# Fitting a nanobody to ribosomal protein uL23

How does a small binder hold a surface where exposed backbone, greasy side chains and charges of both signs lie close together? Each gives up water on binding, and each needs something different in return. That is the problem posed by large ribosomal subunit protein uL23 from Methylococcales. Every structure and binding effect here is a model prediction, not an experimental finding.

Target: MKKLDYTRVVLGTVVSEKSMRINELNKQIVLKVDKRSTKSCIKNAVEKLFEVKVKSVHVLNMTGKTKRAGRVLRKKPDWKKAYIILQPGYDIDFTG

Starting nanobody: EVQLVESGGGLVQAGGSLRLSCVASGIDLRNRNVAWYRQPPGNERDWVATILLKNPEYADSVKGRFTVSRDNAKNTLYLQMNSLEPEDTATYYCWDAFNGIWGQGTLVTVSS

Here is the predicted structure of the unmutated complex.
Amino acid sequence: MKKLDYTRVVLGTVVSEKSMRINELNKQIVLKVDKRSTKSCIKNAVEKLFEVKVKSVHVLNMTGKTKRAGRVLRKKPDWKKAYIILQPGYDIDFTG
Amino acid sequence: EVQLVESGGGLVQAGGSLRLSCVASGIDLRNRNVAWYRQPPGNERDWVATILLKNPEYADSVKGRFTVSRDNAKNTLYLQMNSLEPEDTATYYCWDAFNGIWGQGTLVTVSS
Repeated sequence: MKKLDYTRVVLGTVVSEKSMRINELNKQIVLKVDKRSTKSCIKNAVEKLFEVKVKSVHVLNMTGKTKRAGRVLRKKPDWKKAYIILQPGYDIDFTG
Repeated sequence: EVQLVESGGGLVQAGGSLRLSCVASGIDLRNRNVAWYRQPPGNERDWVATILLKNPEYADSVKGRFTVSRDNAKNTLYLQMNSLEPEDTATYYCWDAFNGIWGQGTLVTVSS
């Protein structure tokens, strides 16, 4: 198995006023993940990428936005929003 | 909309060092899983390194020799390549995982 599989699951972080408040209040982390990933796959990827232990994963499917670029419509890729709660004693520096 | 432009490639002798740059526009690199890949002549693209937030990961073949980093002020991804070997000869590409977008590539040639 190539190492790439777990490094391709997490696409990026979700940064918004809401997600930052959730992190500050509840220590929840909000990530963009591959639409095909499962909760188990996401848990494994997060644990390996950040060297943490995950308590729970909740997901929400997100439809890619259609964007107008001049006279052309382009649909952005679909993705999954993941809400991650870490086991006690673990943290991820969200403010890179 | 998202654009990645690689630079810093060139000819270097074995044992030498080189730093590649990937300038991003249309995205904020802090929030993205961004990676370096390389394509040796006549071969498929191979993963080299990935960085998300402050957490880098490396292919075994480059671990200890290459360092990926990010300059948020310049929105630029770097790949510091040390102890270069002829096997590192390839076109190096920057990749944005979310959009599936590649840069145009920068050629690195390592001579013996």

Numbering runs sequentially along each chain, with no antibody scheme. At the start, the binder's CDR1 loop pairs with the target's backbone at Leu11 and Thr13, CDR2 lies against the target's Phe50 and Phe94, and CDR3 reaches the target's Leu11 and Lys32. Each step changes the best binder so far, which we call the template.

## Lys57 and Gly97

How do lysine in place of Glu57 and glycine in place of Ala97 alter engagement with the target? They strengthen it in the model, and both enter the template.

In CDR2, Glu57 hydrogen-bonds to the target's Tyr6 and leans on Thr7. Lys57 instead bonds to the backbone of the target's Lys48, rests on Leu49 and forms a salt bridge with Glu51. Position 97, in CDR3, only grazes the target's Leu11 either way, but neighbouring Phe98 gains a backbone hydrogen bond to that residue. The charge pairing is an attractive explanation, though either change may contribute.

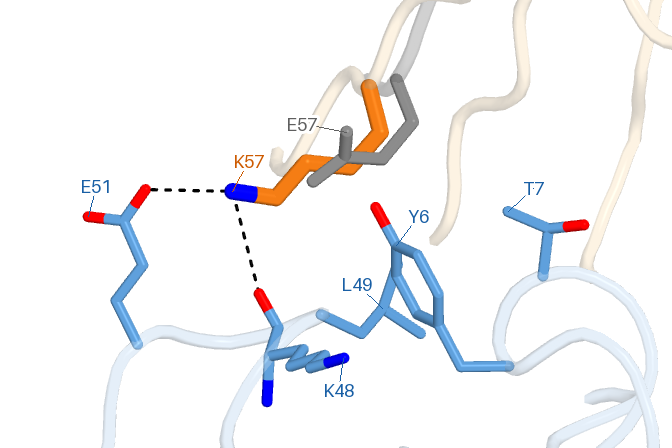
Lysine in place of Glu57 with target Tyr6, Thr7, Lys48, Leu49 and Glu51, showing the old side chain in gray, the new in orange and the target in blue. In every panel, a dashed line is a polar contact in that particular model; the text counts only contacts that most of the models share.

## Phe97

How does phenylalanine in place of Gly97 compare with the template in affinity? The predictions match closely, so glycine stays.

The ring gains contact with the target's Thr7, Arg8 and Leu11, but the binder's Asn31, Asn33 and Phe98 give up hydrogen bonds. Gains and losses plausibly cancel.

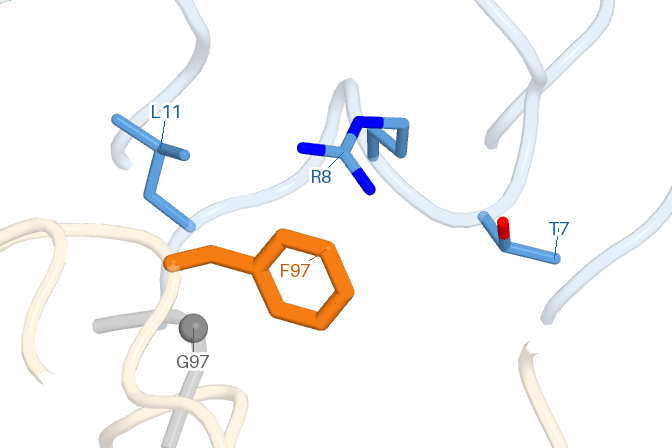
Phenylalanine in place of Gly97, with target Thr7, Arg8 and Leu11.

## Trp53 and Ser54

Do tryptophan in place of Leu53 and serine in place of Lys54 damage the interface? Yes, predicted binding suffers.

Trp53 keeps leucine's contacts with the target's Thr13, Phe50 and Phe94 and also reaches the target's Leu31. Ser54 bonds to the backbone of the target's Thr95, but cannot replace lysine's salt bridge with Asp93. The lost charge, the added bulk or both could be responsible.

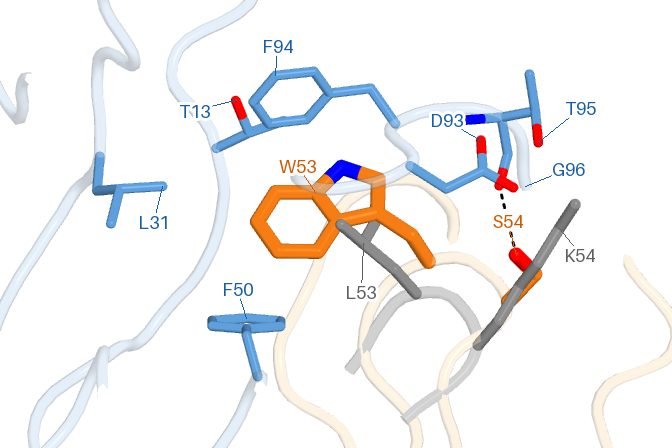
Tryptophan in place of Leu53 and serine in place of Lys54, with target Thr13, Phe50, Asp93, Phe94 and Thr95.

## Glu31 and Ile55

True or false: glutamate in place of Asn31, with isoleucine in place of Asn55, makes a weaker binder. True, the model expects a weaker one.

Glu31 preserves CDR1's backbone pairing with the target's Thr13 but loses asparagine's side-chain hydrogen bond there. In CDR2, Ile55 touches the target's Phe50 just as asparagine does, so its greasier side chain finds no new partner. We cannot divide the cost between them.

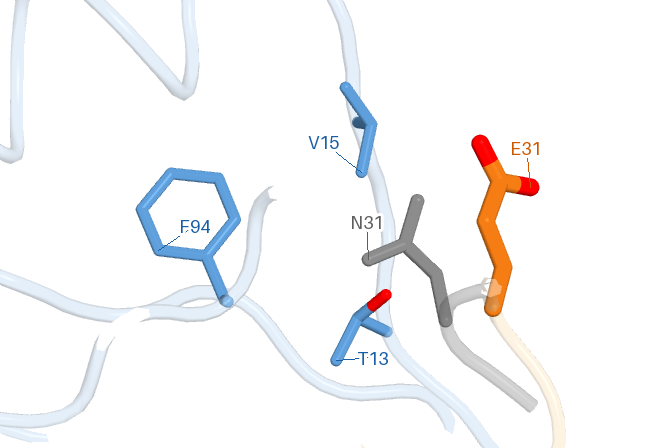
Glutamate in place of Asn31, with target Thr13, Val15 and Phe94.

## Lys98

Is the variant with lysine in place of Phe98 a poorer binder? Yes, it is predicted to be poorer.

Phe98 lies against the target's Leu11, Gly12 and Lys32, making backbone hydrogen bonds as well. The lysine variant cannot be placed reliably, so its contacts are unknown. Losing a flat ring and bringing positive charge toward the target's Lys32 are both plausible costs.

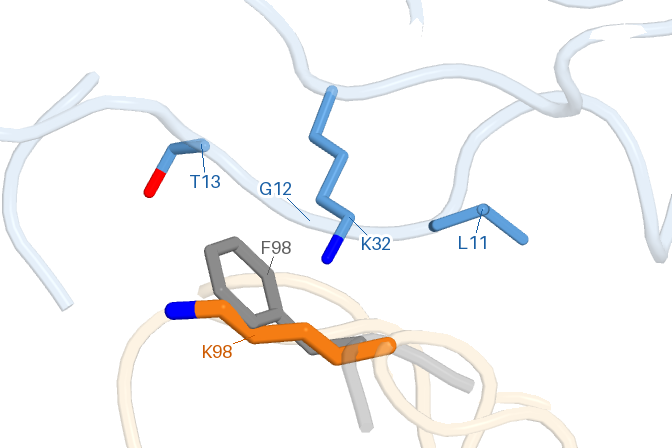
Lysine in place of Phe98, with target Leu11, Gly12, Thr13 and Lys32.

## Arg56

What does arginine in place of Pro56 do to engagement? It strengthens the computed interaction and joins the template.

Neither residue keeps contact with the target. Nearby, the binder's Lys54 gains a hydrogen bond to the target's Thr95, and Leu53 shifts from the target's Phe50 toward Gly96, while Phe98 loses its backbone bond to Leu11. Removing proline's constraint may let CDR2 settle differently, but the contacts offer no clear explanation.

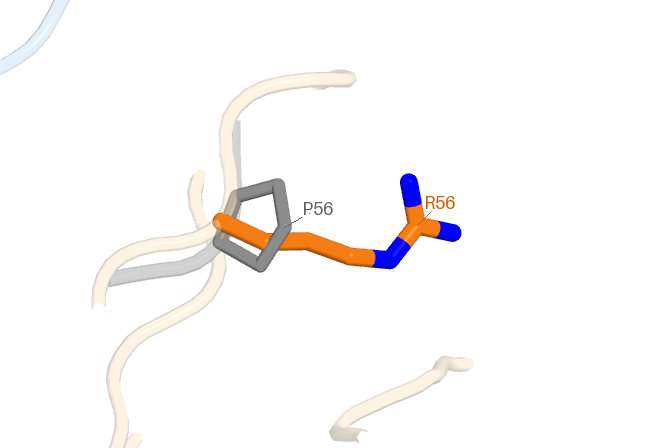
Arginine in place of Pro56, with no target residue close enough to draw.

## Leu31 and Trp57

How does the template compare with a variant carrying leucine in place of Asn31 and tryptophan in place of Lys57? The variant falls far short in predicted affinity.

The binder's Leu31 keeps the backbone pairing with the target's Thr13, though its side chain cannot hydrogen-bond. Trp57 touches the target's Thr7 and Leu49 but forfeits the bonds to Lys48 and Glu51. Both changes trade polar contacts for hydrophobic bulk, and either could be costly.

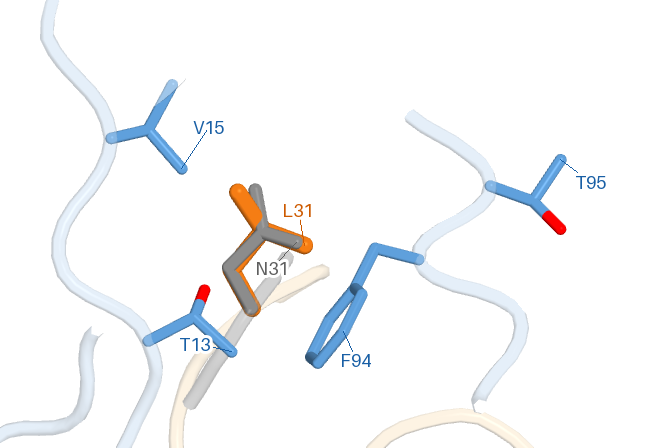
Leucine in place of Asn31, with target Thr13, Val15, Phe94 and Thr95.

## Thr34 and Gln57

Would threonine in place of Val34 and glutamine in place of Lys57 harm the interface? Yes, binding is expected to suffer.

Position 34 stays clear of the target. Gln57 turns to the target's Tyr6 and Thr7, as the original glutamate does, abandoning Lys48, Leu49 and Glu51. This again suggests that lysine's positive charge matters, although threonine could act indirectly.

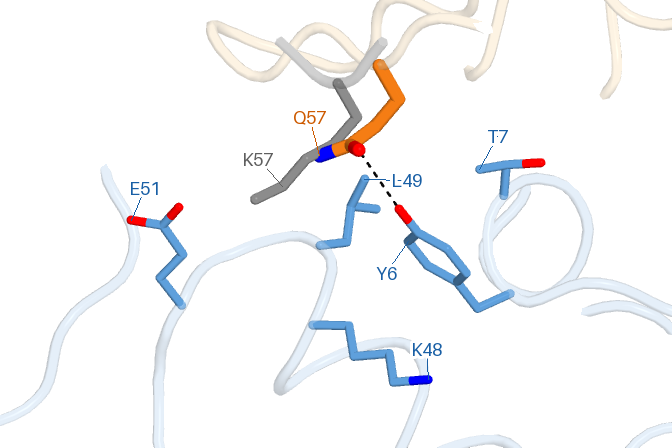
Glutamine in place of Lys57, with target Tyr6, Thr7, Lys48, Leu49 and Glu51.

## Val52

True or false: valine in place of Leu52 weakens binding. True, according to the prediction.

From CDR2, leucine spans a hydrophobic patch formed by the target's Val10, Leu49 and Phe50. Valine, a carbon shorter, no longer reaches Val10, and the binder's Asn31 also loses its side-chain bond to the target's Thr13. Reach seems to count alongside greasiness.

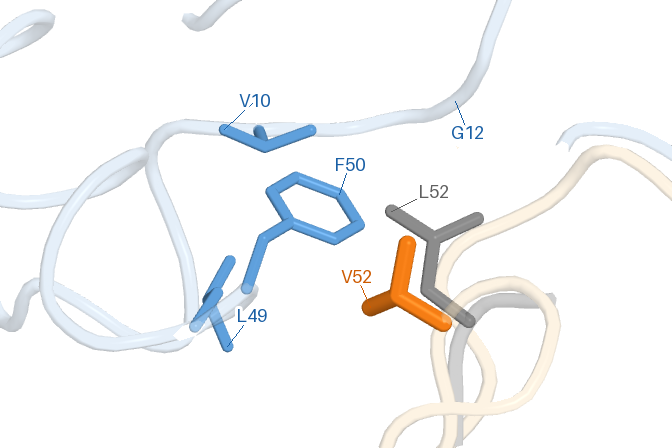
Valine in place of Leu52, with target Val10, Gly12, Leu49 and Phe50.

## Trp97

Does tryptophan in place of Gly97 give a poorer binder? Yes, far poorer in the model.

Trp97 lies against the target's Arg8, while the binder's Trp95 loses that same contact and Phe98 shifts off the target's Gly12. Since phenylalanine is tolerated here, the larger double ring may exceed the available room and displace its neighbours.

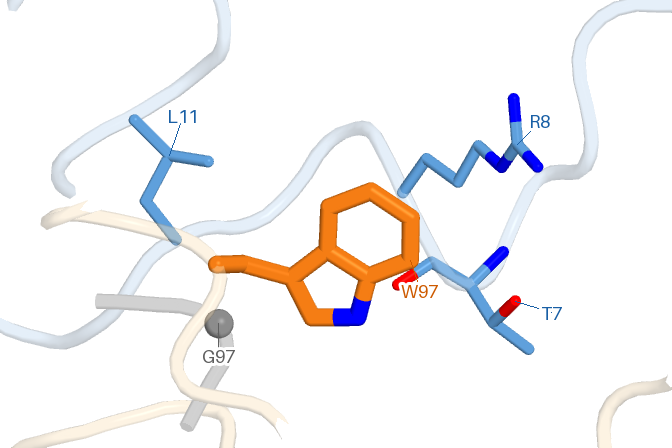
Tryptophan in place of Gly97, with target Thr7, Arg8 and Leu11.

## Tyr52 and Arg98

How would tyrosine in place of Leu52 and arginine in place of Phe98 affect engagement? They are predicted to weaken it greatly.

No dependable binding position emerges, so we can reason only from what is removed: leucine from the target's Val10 and Phe50, and phenylalanine from the target's Gly12 and Lys32. Tyrosine may be too bulky, and arginine may share lysine's charge problem.

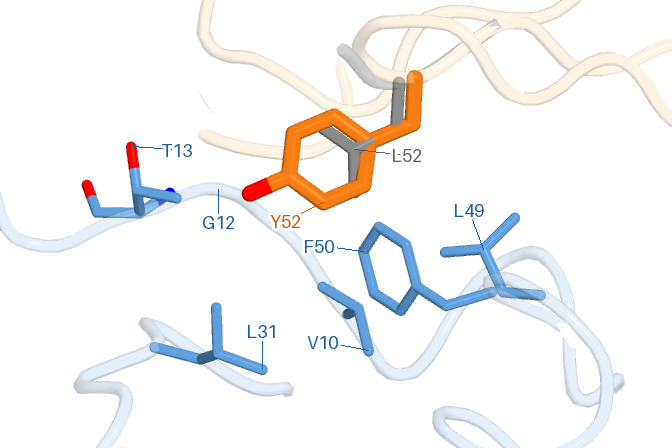
Tyrosine in place of Leu52, with target Val10, Gly12, Leu49 and Phe50.

## Ile32 and Tyr54

Where do isoleucine in place of Arg32 and tyrosine in place of Lys54 leave affinity? Close to the template's, by prediction, and neither is kept.

The binder's position 32, in CDR1, only brushes the target's Leu11 and Gly12 with either residue. Tyr54 retains contact with the target's Gly96 but loses the Asp93 salt bridge and the Thr95 hydrogen bond. The contacts do not explain why the pair escapes a penalty.

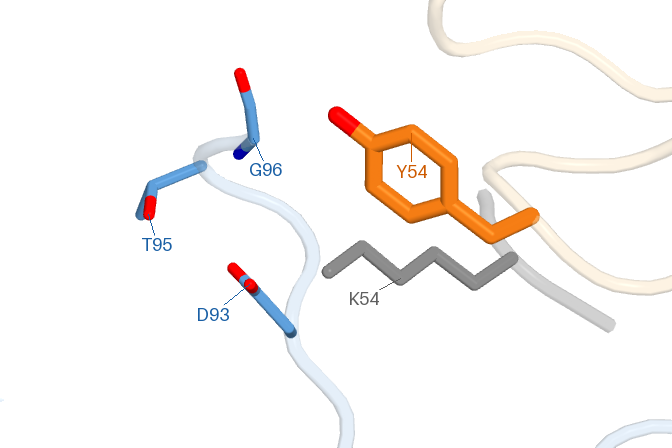
Tyrosine in place of Lys54, with target Asp93, Thr95 and Gly96.

## Glu52

Does glutamate in place of Leu52 damage the interface? Yes, modelled binding suffers badly.

The variant finds no reliable placement. In leucine's position, a carboxylate would face the target's Val10, Leu49 and Phe50, probably shedding water with no polar partner to compensate.

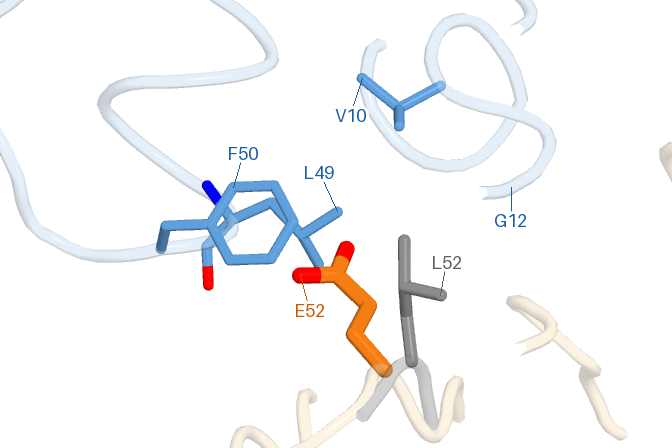
Glutamate in place of Leu52, laid onto the template's pose, with target Val10, Gly12, Leu49 and Phe50.

## Tyr54

True or false: tyrosine in place of Lys54, on its own, makes a weaker binder. True, computed binding weakens.

The ring rests on the target's Thr95 and Gly96, which apparently does not repay the lost salt bridge with Asp93. By comparison, Ile32 seems to offset this cost in the earlier pair, perhaps by removing positive charge near the target's Lys32.

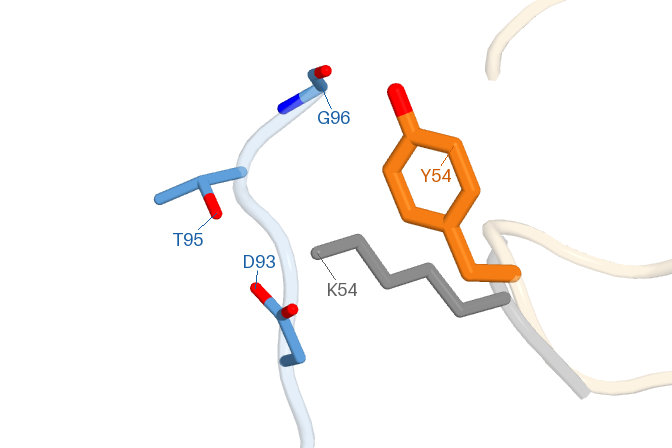
Tyrosine in place of Lys54, with target Asp93, Thr95 and Gly96.

## Phe53

Is the binder poorer with phenylalanine in place of Leu53? Yes, the prediction is poorer.

Leucine here touches the target's Phe94 and Gly96, whereas phenylalanine meets Thr13, Phe50 and Phe94. Meanwhile, the binder's Asn31 loses its side-chain bond to the target's Thr13, and Lys54 its bond to Thr95. Trp53 accompanies the same loss at Asn31, suggesting that rings here disturb nearby contacts.

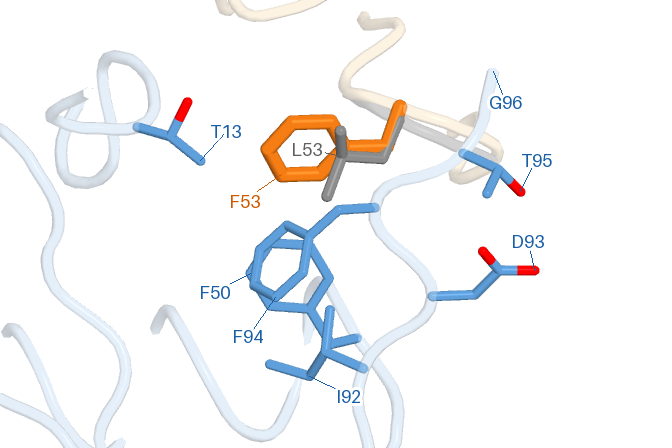
Phenylalanine in place of Leu53, with target Thr13, Phe50, Phe94, Thr95 and Gly96.

## His32 and Ser55

How do histidine in place of Arg32 and serine in place of Asn55 affect engagement? They strengthen it in the model, and the template takes both.

His32, like arginine, only skims the target's Leu11 and Gly12. Ser55 keeps asparagine's contact with the target's Phe50 and adds a hydrogen bond to the backbone of Leu49. The binder's Phe98 regains its backbone bond to the target's Leu11, although Lys54 lets go of Thr95. Serine's new bond and the reduced charge at position 32 could each help.

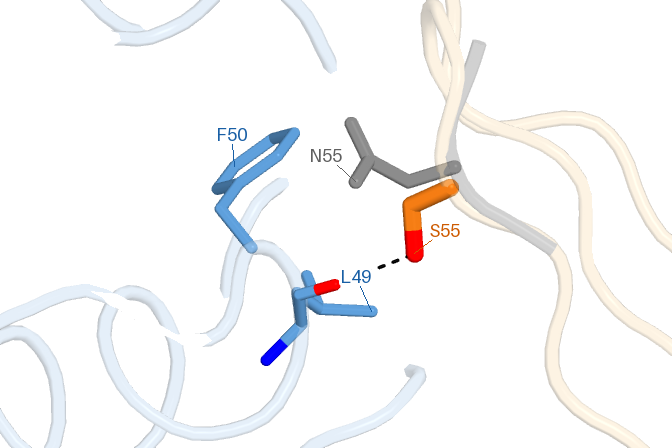
Serine in place of Asn55, with target Leu49 and Phe50.

## Tyr31 and Thr34

How does tyrosine in place of Asn31, with threonine in place of Val34, measure up? Predicted affinity closely matches the template's, and the template stands.

In this template, Asn31 holds the target's Thr13 only through backbone. Tyrosine preserves that pairing and adds contact with the target's Val15. Thr34 remains out of contact, while the framework's Tyr37 stops leaning on the target's Arg8. Small effects may balance.

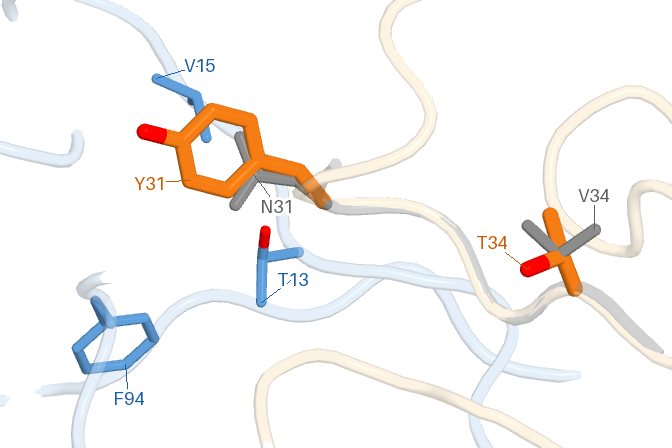
Tyrosine in place of Asn31 and threonine in place of Val34, with target Thr13, Val15 and Phe94.

## Ser28 and Tyr31

Do serine in place of Asp28 and tyrosine in place of Asn31 hurt the interface? No, predicted binding holds about level, and neither is adopted.

Position 28, in CDR1, has no lasting target contact before or after. Tyr31 again pairs with the target's Thr13 and touches Val15. A backbone bond can survive a new side chain, which may explain the tolerance.

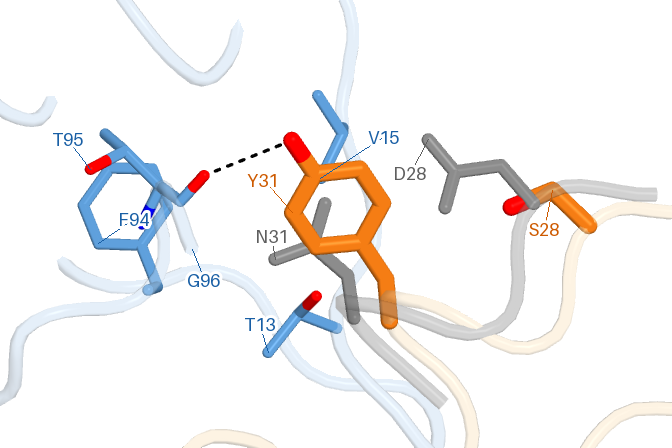
Tyrosine in place of Asn31 and serine in place of Asp28, with target Thr13, Val15 and Phe94.

## What uL23 asks of a binder

The best design carries His32, Ser55, Arg56, Lys57 and Gly97. It is predicted to bind far better than the starting nanobody, with moderate confidence in the modelled interface.

Final nanobody: EVQLVESGGGLVQAGGSLRLSCVASGIDLRNHNVAWYRQPPGNERDWVATILLKSRKYADSVKGRFTVSRDNAKNTLYLQMNSLEPEDTATYYCWDGFNGIWGQGTLVTVSS

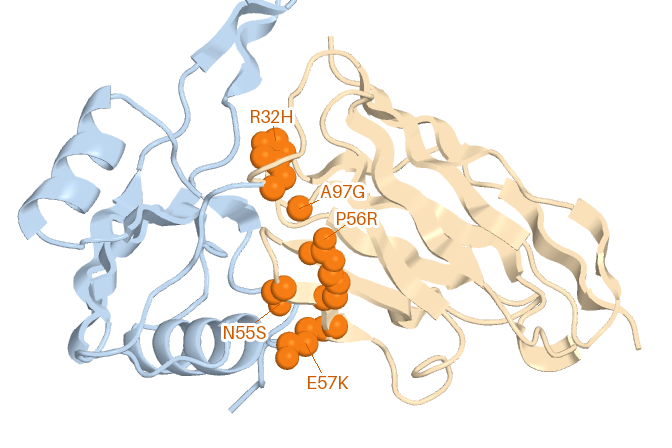
The final complex, with the target pale blue, the binder pale orange and side chains that differ from the start as orange spheres.

The predictions favor backbone pairing from binder positions 31, 33 and 98 to the target's Leu11 and Thr13, with phenylalanine at 98 covering Gly12 and Lys32. The binder's Tyr37 and Trp95 meet the target's Arg8, though neither is varied here.

In CDR2, they favor leucines at 52 and 53 against the target's Val10, Phe50 and Phe94, and lysines at 54 and 57 for the target's Asp93 and Glu51. Arginine is preferred to proline at 56. A small hydroxyl at 55, bonding to the target's Leu49 backbone, is favored in company with His32.

They argue against a shorter or acidic side chain at 52, rings at 53, tryptophan at 97, positive charge at 98, and giving up either lysine's salt bridge merely to add surface contact.